# A helical minibinder against a Bacteroidia nucleotidyltransferase domain-containing protein

The surface covered by the binder centred on a helix rich in lysine and arginine, a loop with a proline and exposed backbone groups, and the beginning of a strand bearing both positive and negative charge. It belonged to a nucleotidyltransferase domain-containing protein from Bacteroidia, and the 63-residue minibinder met it with two helices. All structures and changes in binding described here came from computation, not measurement.

Target sequence: MNRQHINDLDNEIVKRLKPLKPLRIILFGSYAYGTPTDNSDIDICIVMEKVKSKIEEKRKARKLLKGLPIAKDILIPSKSEYDFYKDEFGSVYMDIDKKGKLLWSNT

Starting binder sequence: MLSREEKAERIRRAYRRHYERVARELERDMRRIPGITPEQIAADIEELKREIEEDLRAALARL

The predicted pose of the binder on its target:
Amino acid sequence: MNRQHINDLDNEIVKRLKPLKPLRIILFGSYAYGTPTDNSDIDICIVMEKVKSKIEEKRKARKLLKGLPIAKDILIPSKSEYDFYKDEFGSVYMDIDKKGKLLWSNT
Amino acid sequence: MLSREEKAERIRRAYRRHYERVARELERDMRRIPGITPEQIAADIEELKREIEEDLRAALARL
């Protein structure tokens, strides 16, 4: 996968996820930190203002991203959960906040 | 170095492992819902499976 295909996928992810009204969309994990391969999963963190049901919000996100040619792992924290854990040693949110690839922010 | 068919098989295995992991997570999370039934869990797992199969078909089409 070349740089043009990577940029196109990133842009499509942002476009498709806008109906969720996310605060931020951040890529993390080996796709974001390394050289992606044809077999790479993409790890997507979708920060929301509020989350009443993570199962339902993940279902919505999967439907919006369905058919993209990559396996997707989704984290969908509320802003309060993200902000609480981003400074906790060993937290995945610390890694996301410090090393993640910010694709989009509503501010 | 890898043939098209060898690449396709690697992709299929990767998506199978992905499905197995995500399905376990979904089932675990759903079992915590008060009043959840096995039928409701199976329906959500089947929907997840169909979505991942569509993603896989898209990935294979790029070979």

On the binder's first helix, Tyr15 lay against target Ile70 and Ala71, while Arg21 paired with target Asp41 and Asp73. The second helix presented acidic residues to target Arg59, Arg62, Lys63 and Lys72, and ended over target Pro69. Each mutation was made on the best design so far, called the incumbent, and judged against it.

## A58L

Relative to the starting design, A58L sharply reduced predicted binding. Ala58, on the binder's second helix, had rested against target Pro69, but with leucine there the complex could not be modelled with confidence. A space suited to a methyl group may have been too shallow for a larger, branched side chain. Alanine was retained.

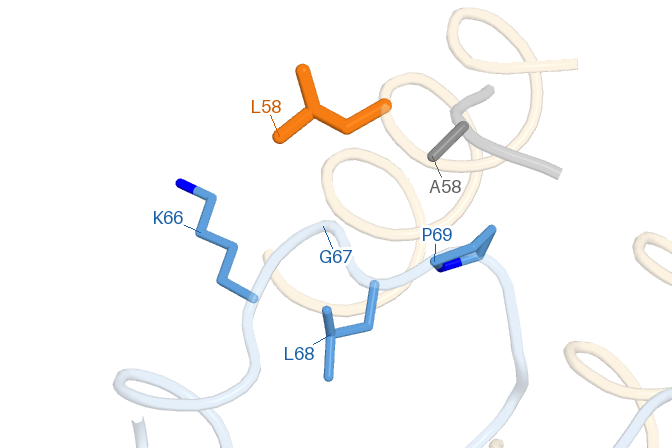
A58L is shown with target Lys66, Gly67, Leu68 and Pro69, with the old side chain in gray, the new one in orange and target residues in blue. Throughout, dashed lines are the polar contacts of just the one model drawn; only those that persist from model to model count as bonds in the text.

## V22Y

Applied to this binder, V22Y was predicted to be highly detrimental, and it was dropped. Val22, on the first helix, had only grazed target Asp73. Tyrosine reached farther and hydrogen-bonded to the backbone of target Lys72 and Ile74, but the binder shifted. Its Tyr15 lost the hydrogen bond to target Ala71, Arg21 lost the salt bridge to target Asp41, and Ile33 left target Ile55. Accommodating the ring apparently cost more than its new bonds returned.

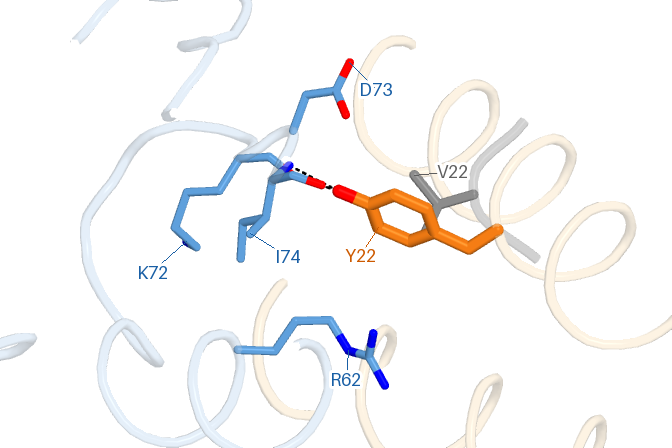
V22Y is shown with target Arg62, Lys72, Asp73 and Ile74.

## E54H

When E54H was made, the binder was predicted to bind worse. Glu54, on the second helix, had lain against target Lys66 and Gly67, whereas histidine kept only Lys66. Elsewhere, binder His18 gained a hydrogen bond to target Asp73, and binder Glu51 lost its packing against target Lys66. That loosening, or the removal of an acid beside a lysine, may have contributed. The incumbent stayed.

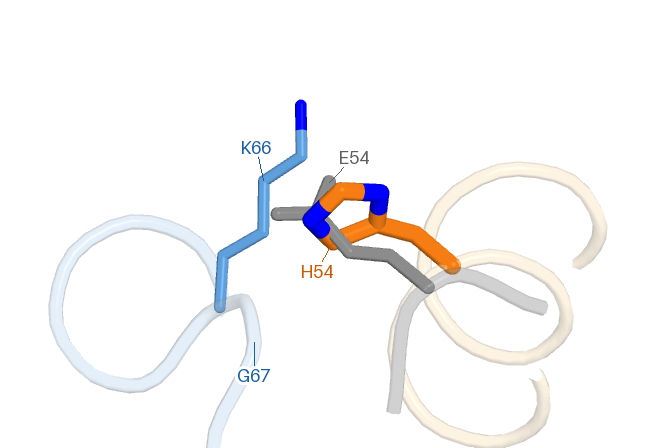
E54H appears beside target Lys66 and Gly67.

## R21Q

R21Q was expected to weaken the complex greatly. Arg21, on the binder's first helix, had formed salt bridges with target Asp41 and Asp73, and the glutamine design yielded no reliable arrangement of the two proteins. Glutamine can donate hydrogen bonds, but being shorter and neutral it was probably a poor substitute beside these carboxylates. Arginine was kept.

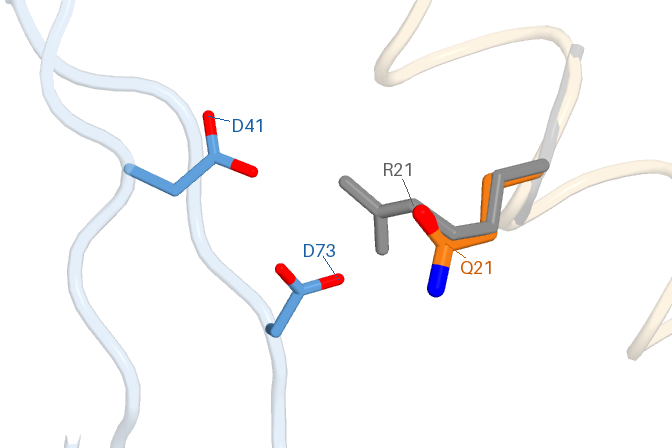
R21Q is laid onto the earlier design's pose, with target Asp41 and Asp73.

## A59M

On introducing A59M, modelled recognition of the target deteriorated severely. Ala59, late in the binder's second helix, had touched target Pro69. The methionine design could not be placed confidently, so its contacts were uncertain, although a long side chain could plausibly have kept the helix from approaching the loop. The mutation was discarded.

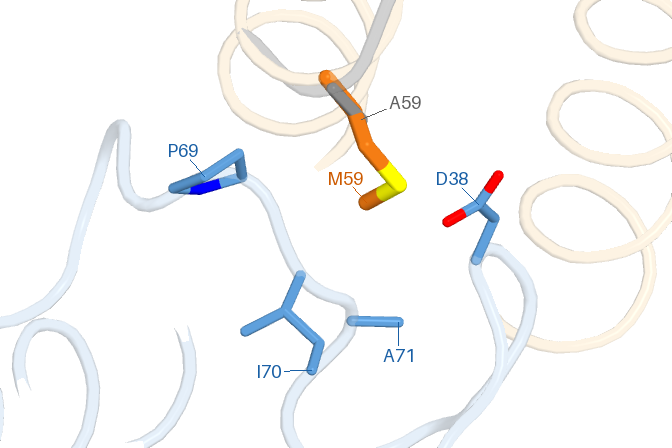
A59M is superimposed on the earlier design's pose, with target Asp38, Pro69, Ile70 and Ala71.

## E47H

With E47H, the computed association seemed to deteriorate greatly, and the incumbent stood. Glu47, on the second helix, had formed a salt bridge with target Lys63, whereas histidine merely brushed target Arg59. The binder moved: Tyr15 exchanged its hydrogen bond to target Ala71 for bonds to target Leu68 and Lys72, and binder His18 reached the Lys72 backbone. Binder Ile33 and Glu51 lost their packing against target Ile55 and Lys66, respectively. The acid had probably helped to keep the binder aligned with the basic helix.

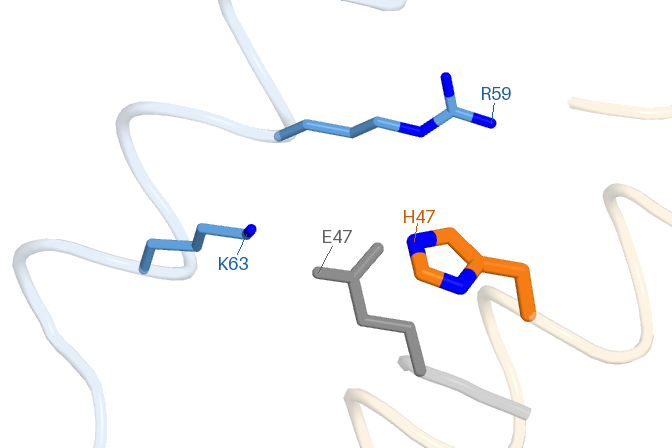
E47H is shown with target Arg59 and Lys63.

## Y15R

The effect of Y15R was a large reduction in predicted binding. Tyr15, on the first helix, had both packed against target Ile70 and Ala71 and hydrogen-bonded to their backbone. Arginine engaged another part of the target, bonding to the Gly90 backbone, touching Val92 and pairing with Asp95, while binder Glu47 lost its salt bridge to target Lys63. These new contacts apparently could not replace a ring and hydroxyl fitted to the loop. Tyrosine stayed.

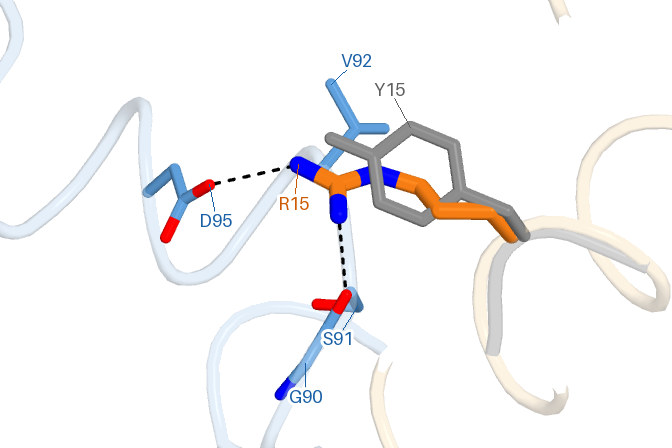
Y15R is shown with the old binder laid onto the new pose, beside target Gly90, Ser91, Val92 and Asp95.

## E54P

In this binder, E54P was predicted to be detrimental to binding and was not kept. Like histidine, proline touched target Lys66 but gave up Gly67, and binder Glu51 again ceased to pack against Lys66. Binder Ile33 also parted from target Ile55. Proline lacks the backbone hydrogen that a helix uses for bonding, so local strain may have added to the looser packing seen with both replacements.

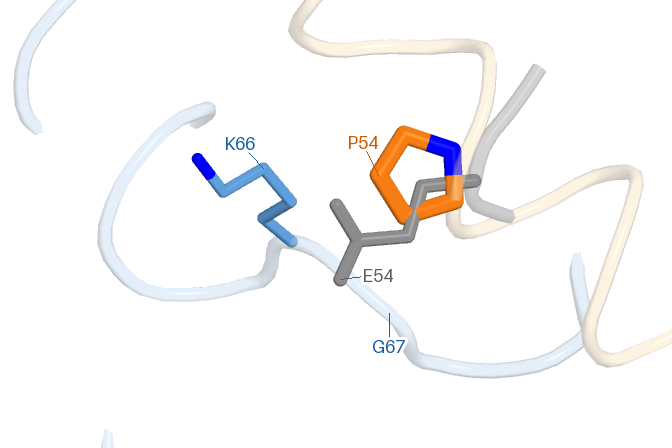
E54P appears beside target Lys66 and Gly67.

## R62D

When R62D was made, the binder was predicted to bind about equally well, leaving the incumbent in place. The binder's own Arg62, at the end of its second helix, had lain against target Pro69 and hydrogen-bonded to its backbone. Aspartate scarcely reached the proline. Tolerance of a charge reversal suggested that the arginine and its hydrogen bond offered little net benefit.

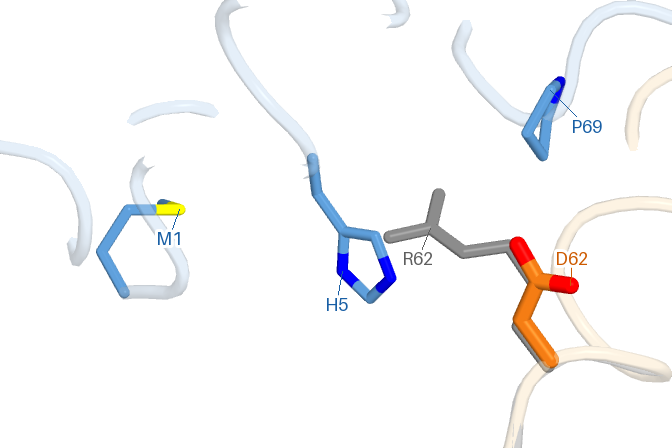
Binder mutation R62D is shown with target Met1, His5 and Pro69.

## D44Q

D44Q was expected to weaken the complex substantially, and it was rejected. On the second helix, the salt bridge from Asp44 to target Arg59 became a hydrogen bond from glutamine, and the binder changed position. Its Tyr15 and His18 gained hydrogen bonds to target Lys72, and its Glu25 paired with target Lys58. However, Tyr15 lost its bond to target Ala71, binder Ile33 left target Ile55, and binder Glu47 separated from target Lys63. The penalty may have reflected this wider rearrangement after the loss of a negative charge.

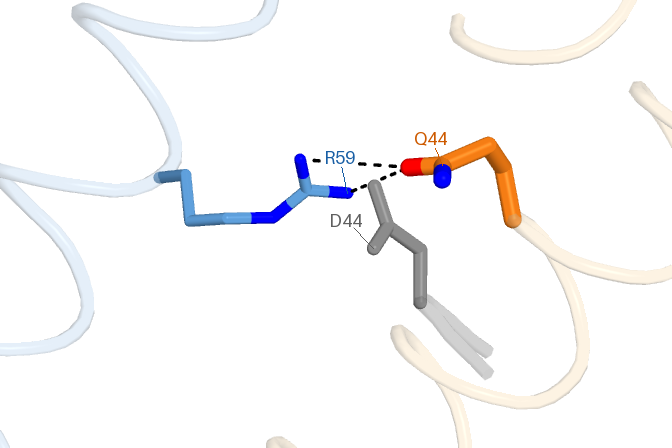
D44Q is shown with target Arg59.

## R21N

Once R21N was made, predicted recognition deteriorated sharply. As with glutamine, no dependable binding geometry emerged in place of the one in which binder Arg21 bridged target Asp41 and Asp73. The similar results for both neutral amides suggested a need for positive charge, long reach or both. The incumbent was unchanged.

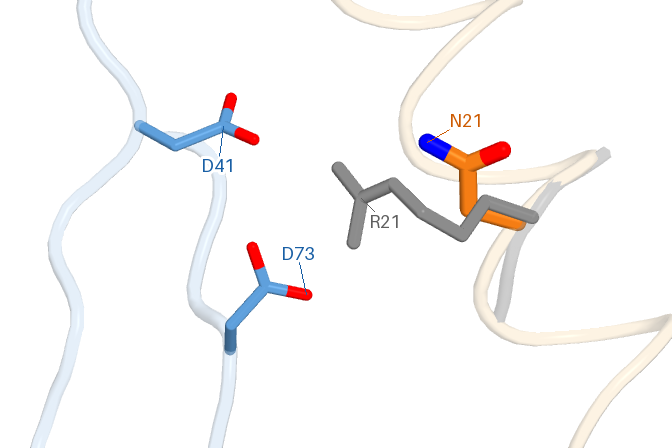
R21N is laid onto the earlier design's pose, with target Asp41 and Asp73.

## L26F

With L26F, the modelled association seemed to worsen greatly. Leu26, on the binder's first helix, had made only glancing contact with target Ile55, and the phenylalanine design had no trustworthy placement. So marginal a contact did not explain the result, although the ring might have disturbed packing between the binder's own helices. Leucine was retained.

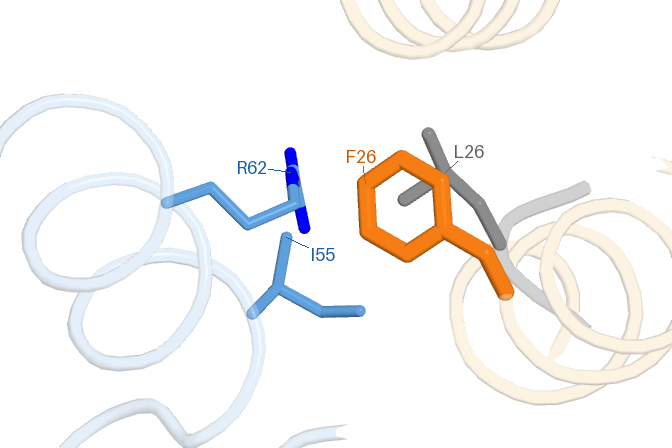
L26F is shown with target Ile55 and Arg62.

## R62L

Relative to the incumbent, R62L improved predicted binding. Leucine gave up the hydrogen bond that binder Arg62 had made to the backbone of target Pro69, but remained packed against that residue. A nonpolar side chain probably suited the proline ring better than either arginine or aspartate, covering it without bringing a charge alongside. This design became the incumbent.

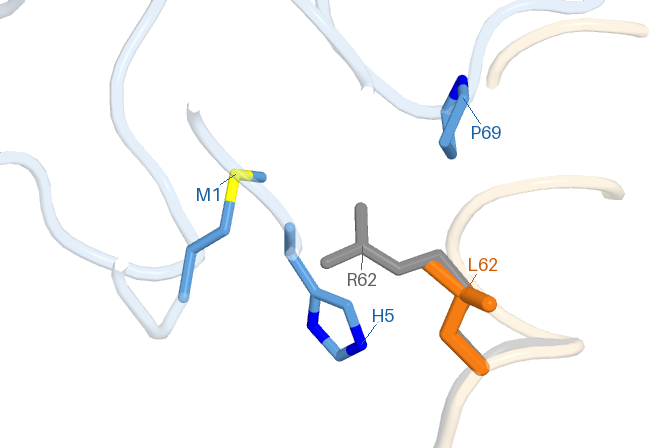
Binder mutation R62L is shown with target Met1, His5 and Pro69.

## A59G

Applied to the R62L binder, A59G was predicted to be strongly detrimental and was discarded. Removing the methyl group nearly abolished this position's contact with target Pro69. A new hydrogen bond from binder His18 to target Asp73 and a salt bridge from binder Glu54 to target Lys66 did not compensate. Glycine also tends to destabilize helices. Taken with A59M, the result suggested a close fit for alanine.

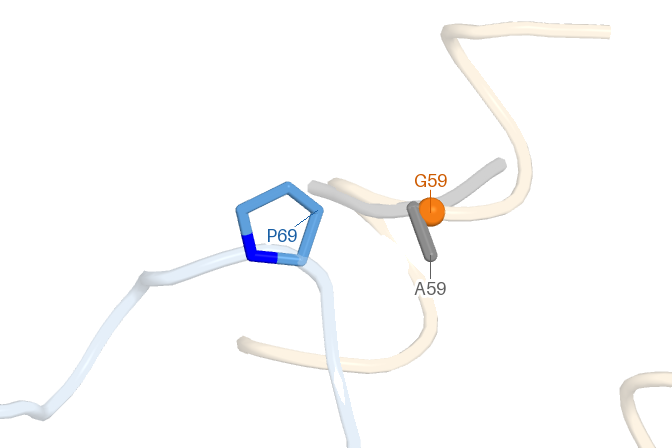
A59G appears beside target Pro69.

## E51D

When E51D was made, the binder was predicted to bind better. Glu51, midway along the second helix, had paired with target Arg62 and touched Lys66. Aspartate packed against and formed salt bridges with target Arg62, Lys63 and Lys66. Binder Glu47 added a salt bridge to target Arg62 and packing against Lys63, although binder Asp44 lost its pairing with target Arg59. The shorter acid seemed to seat its charge more centrally in the basic cluster. E51D+R62L became the incumbent.

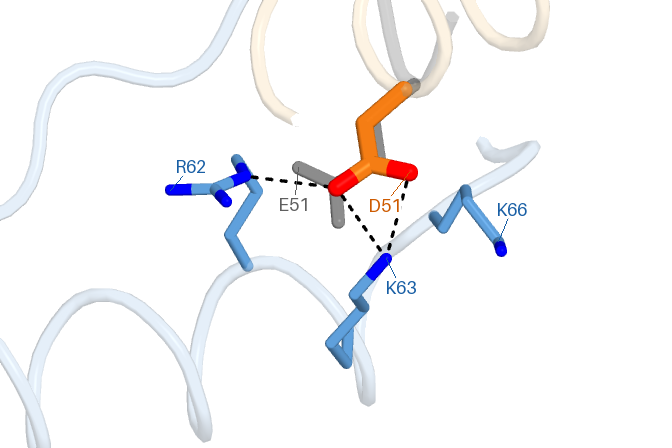
E51D is shown with target Arg62, Lys63 and Lys66.

## E54A

E54A was expected to leave the complex about as stable as before, and it was not adopted. Alanine preserved the contact with target Lys66 and lost that with Gly67. Neither the Gly67 contact nor the charge of binder Glu54 therefore appeared essential. Alanine may have suited the helix better than histidine or proline, though it was tested with E51D+R62L already present, which limited the comparison.

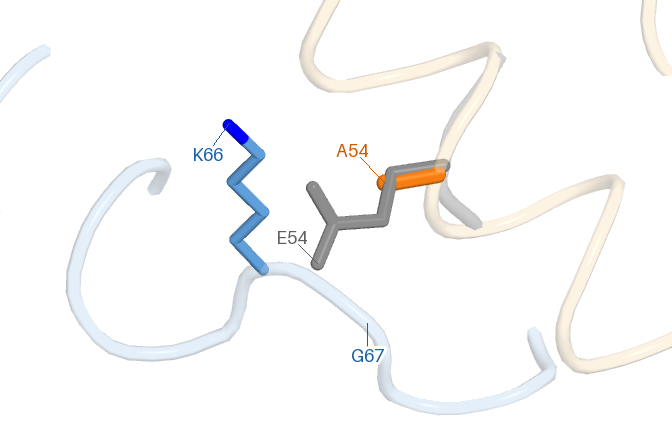
E54A appears beside target Lys66 and Gly67.

## D29E

After D29E, predicted recognition continued essentially unaltered. Asp29, on the binder's first helix, had rested against target Ile55. Glutamate kept that contact and extended to a salt bridge with target Lys58. The attraction may have been offset by the cost of shedding water and ordering flexible side chains. The incumbent was kept.

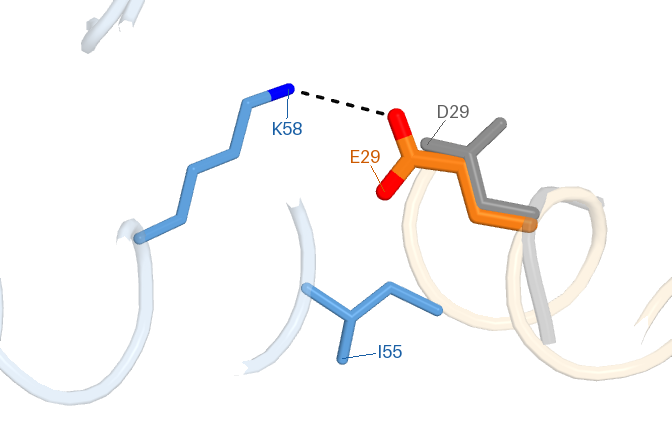
D29E is shown with target Ile55 and Lys58.

## The resulting design: E51D+R62L

The best design overall carried E51D+R62L. Its predicted binding was far better than that of the starting binder, and its interface was modelled with confidence.

Final binder sequence: MLSREEKAERIRRAYRRHYERVARELERDMRRIPGITPEQIAADIEELKRDIEEDLRAALALL

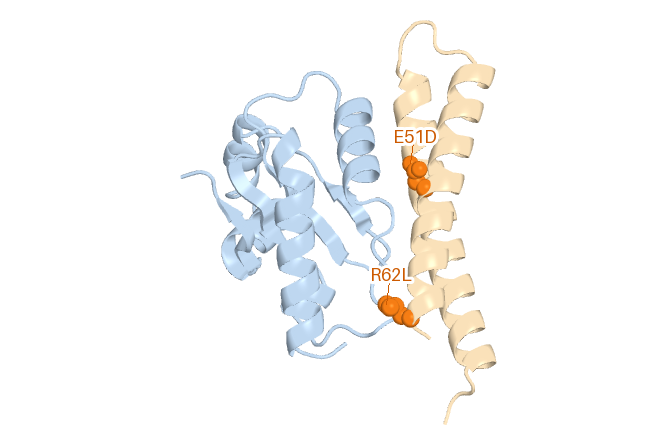
The whole final complex is shown with the target in pale blue, the binder in pale orange and the side chains changed by E51D+R62L as orange spheres.

## What the target asked of a binder

Opposite the target's basic helix, the predictions favored acids: glutamate at binder position 47 and the shorter aspartate at 51, together engaging target Arg59, Arg62, Lys63 and Lys66. Aspartate was preferred to glutamine at 44, even though its salt bridge later proved dispensable. On the binder's first helix, they favored Tyr15 against target Ile70 and Ala71, and Arg21 against target Asp41 and Asp73. Binder Leu48 and Asp55 also contacted the target but were never varied.

Around target Pro69, the predictions favored nonpolar side chains of fitting size, with alanine at binder positions 58 and 59 and leucine at 62. Position 54 tolerated alanine, and 29 accepted either acid. The changes to avoid were added bulk at 22, 26, 58 or 59, glycine at 59, histidine or proline at 54, arginine at 15, and loss of charge at 21, 44 or 47. New hydrogen bonds did not rescue predicted binding when they came with a displaced binder and the loss of established contacts.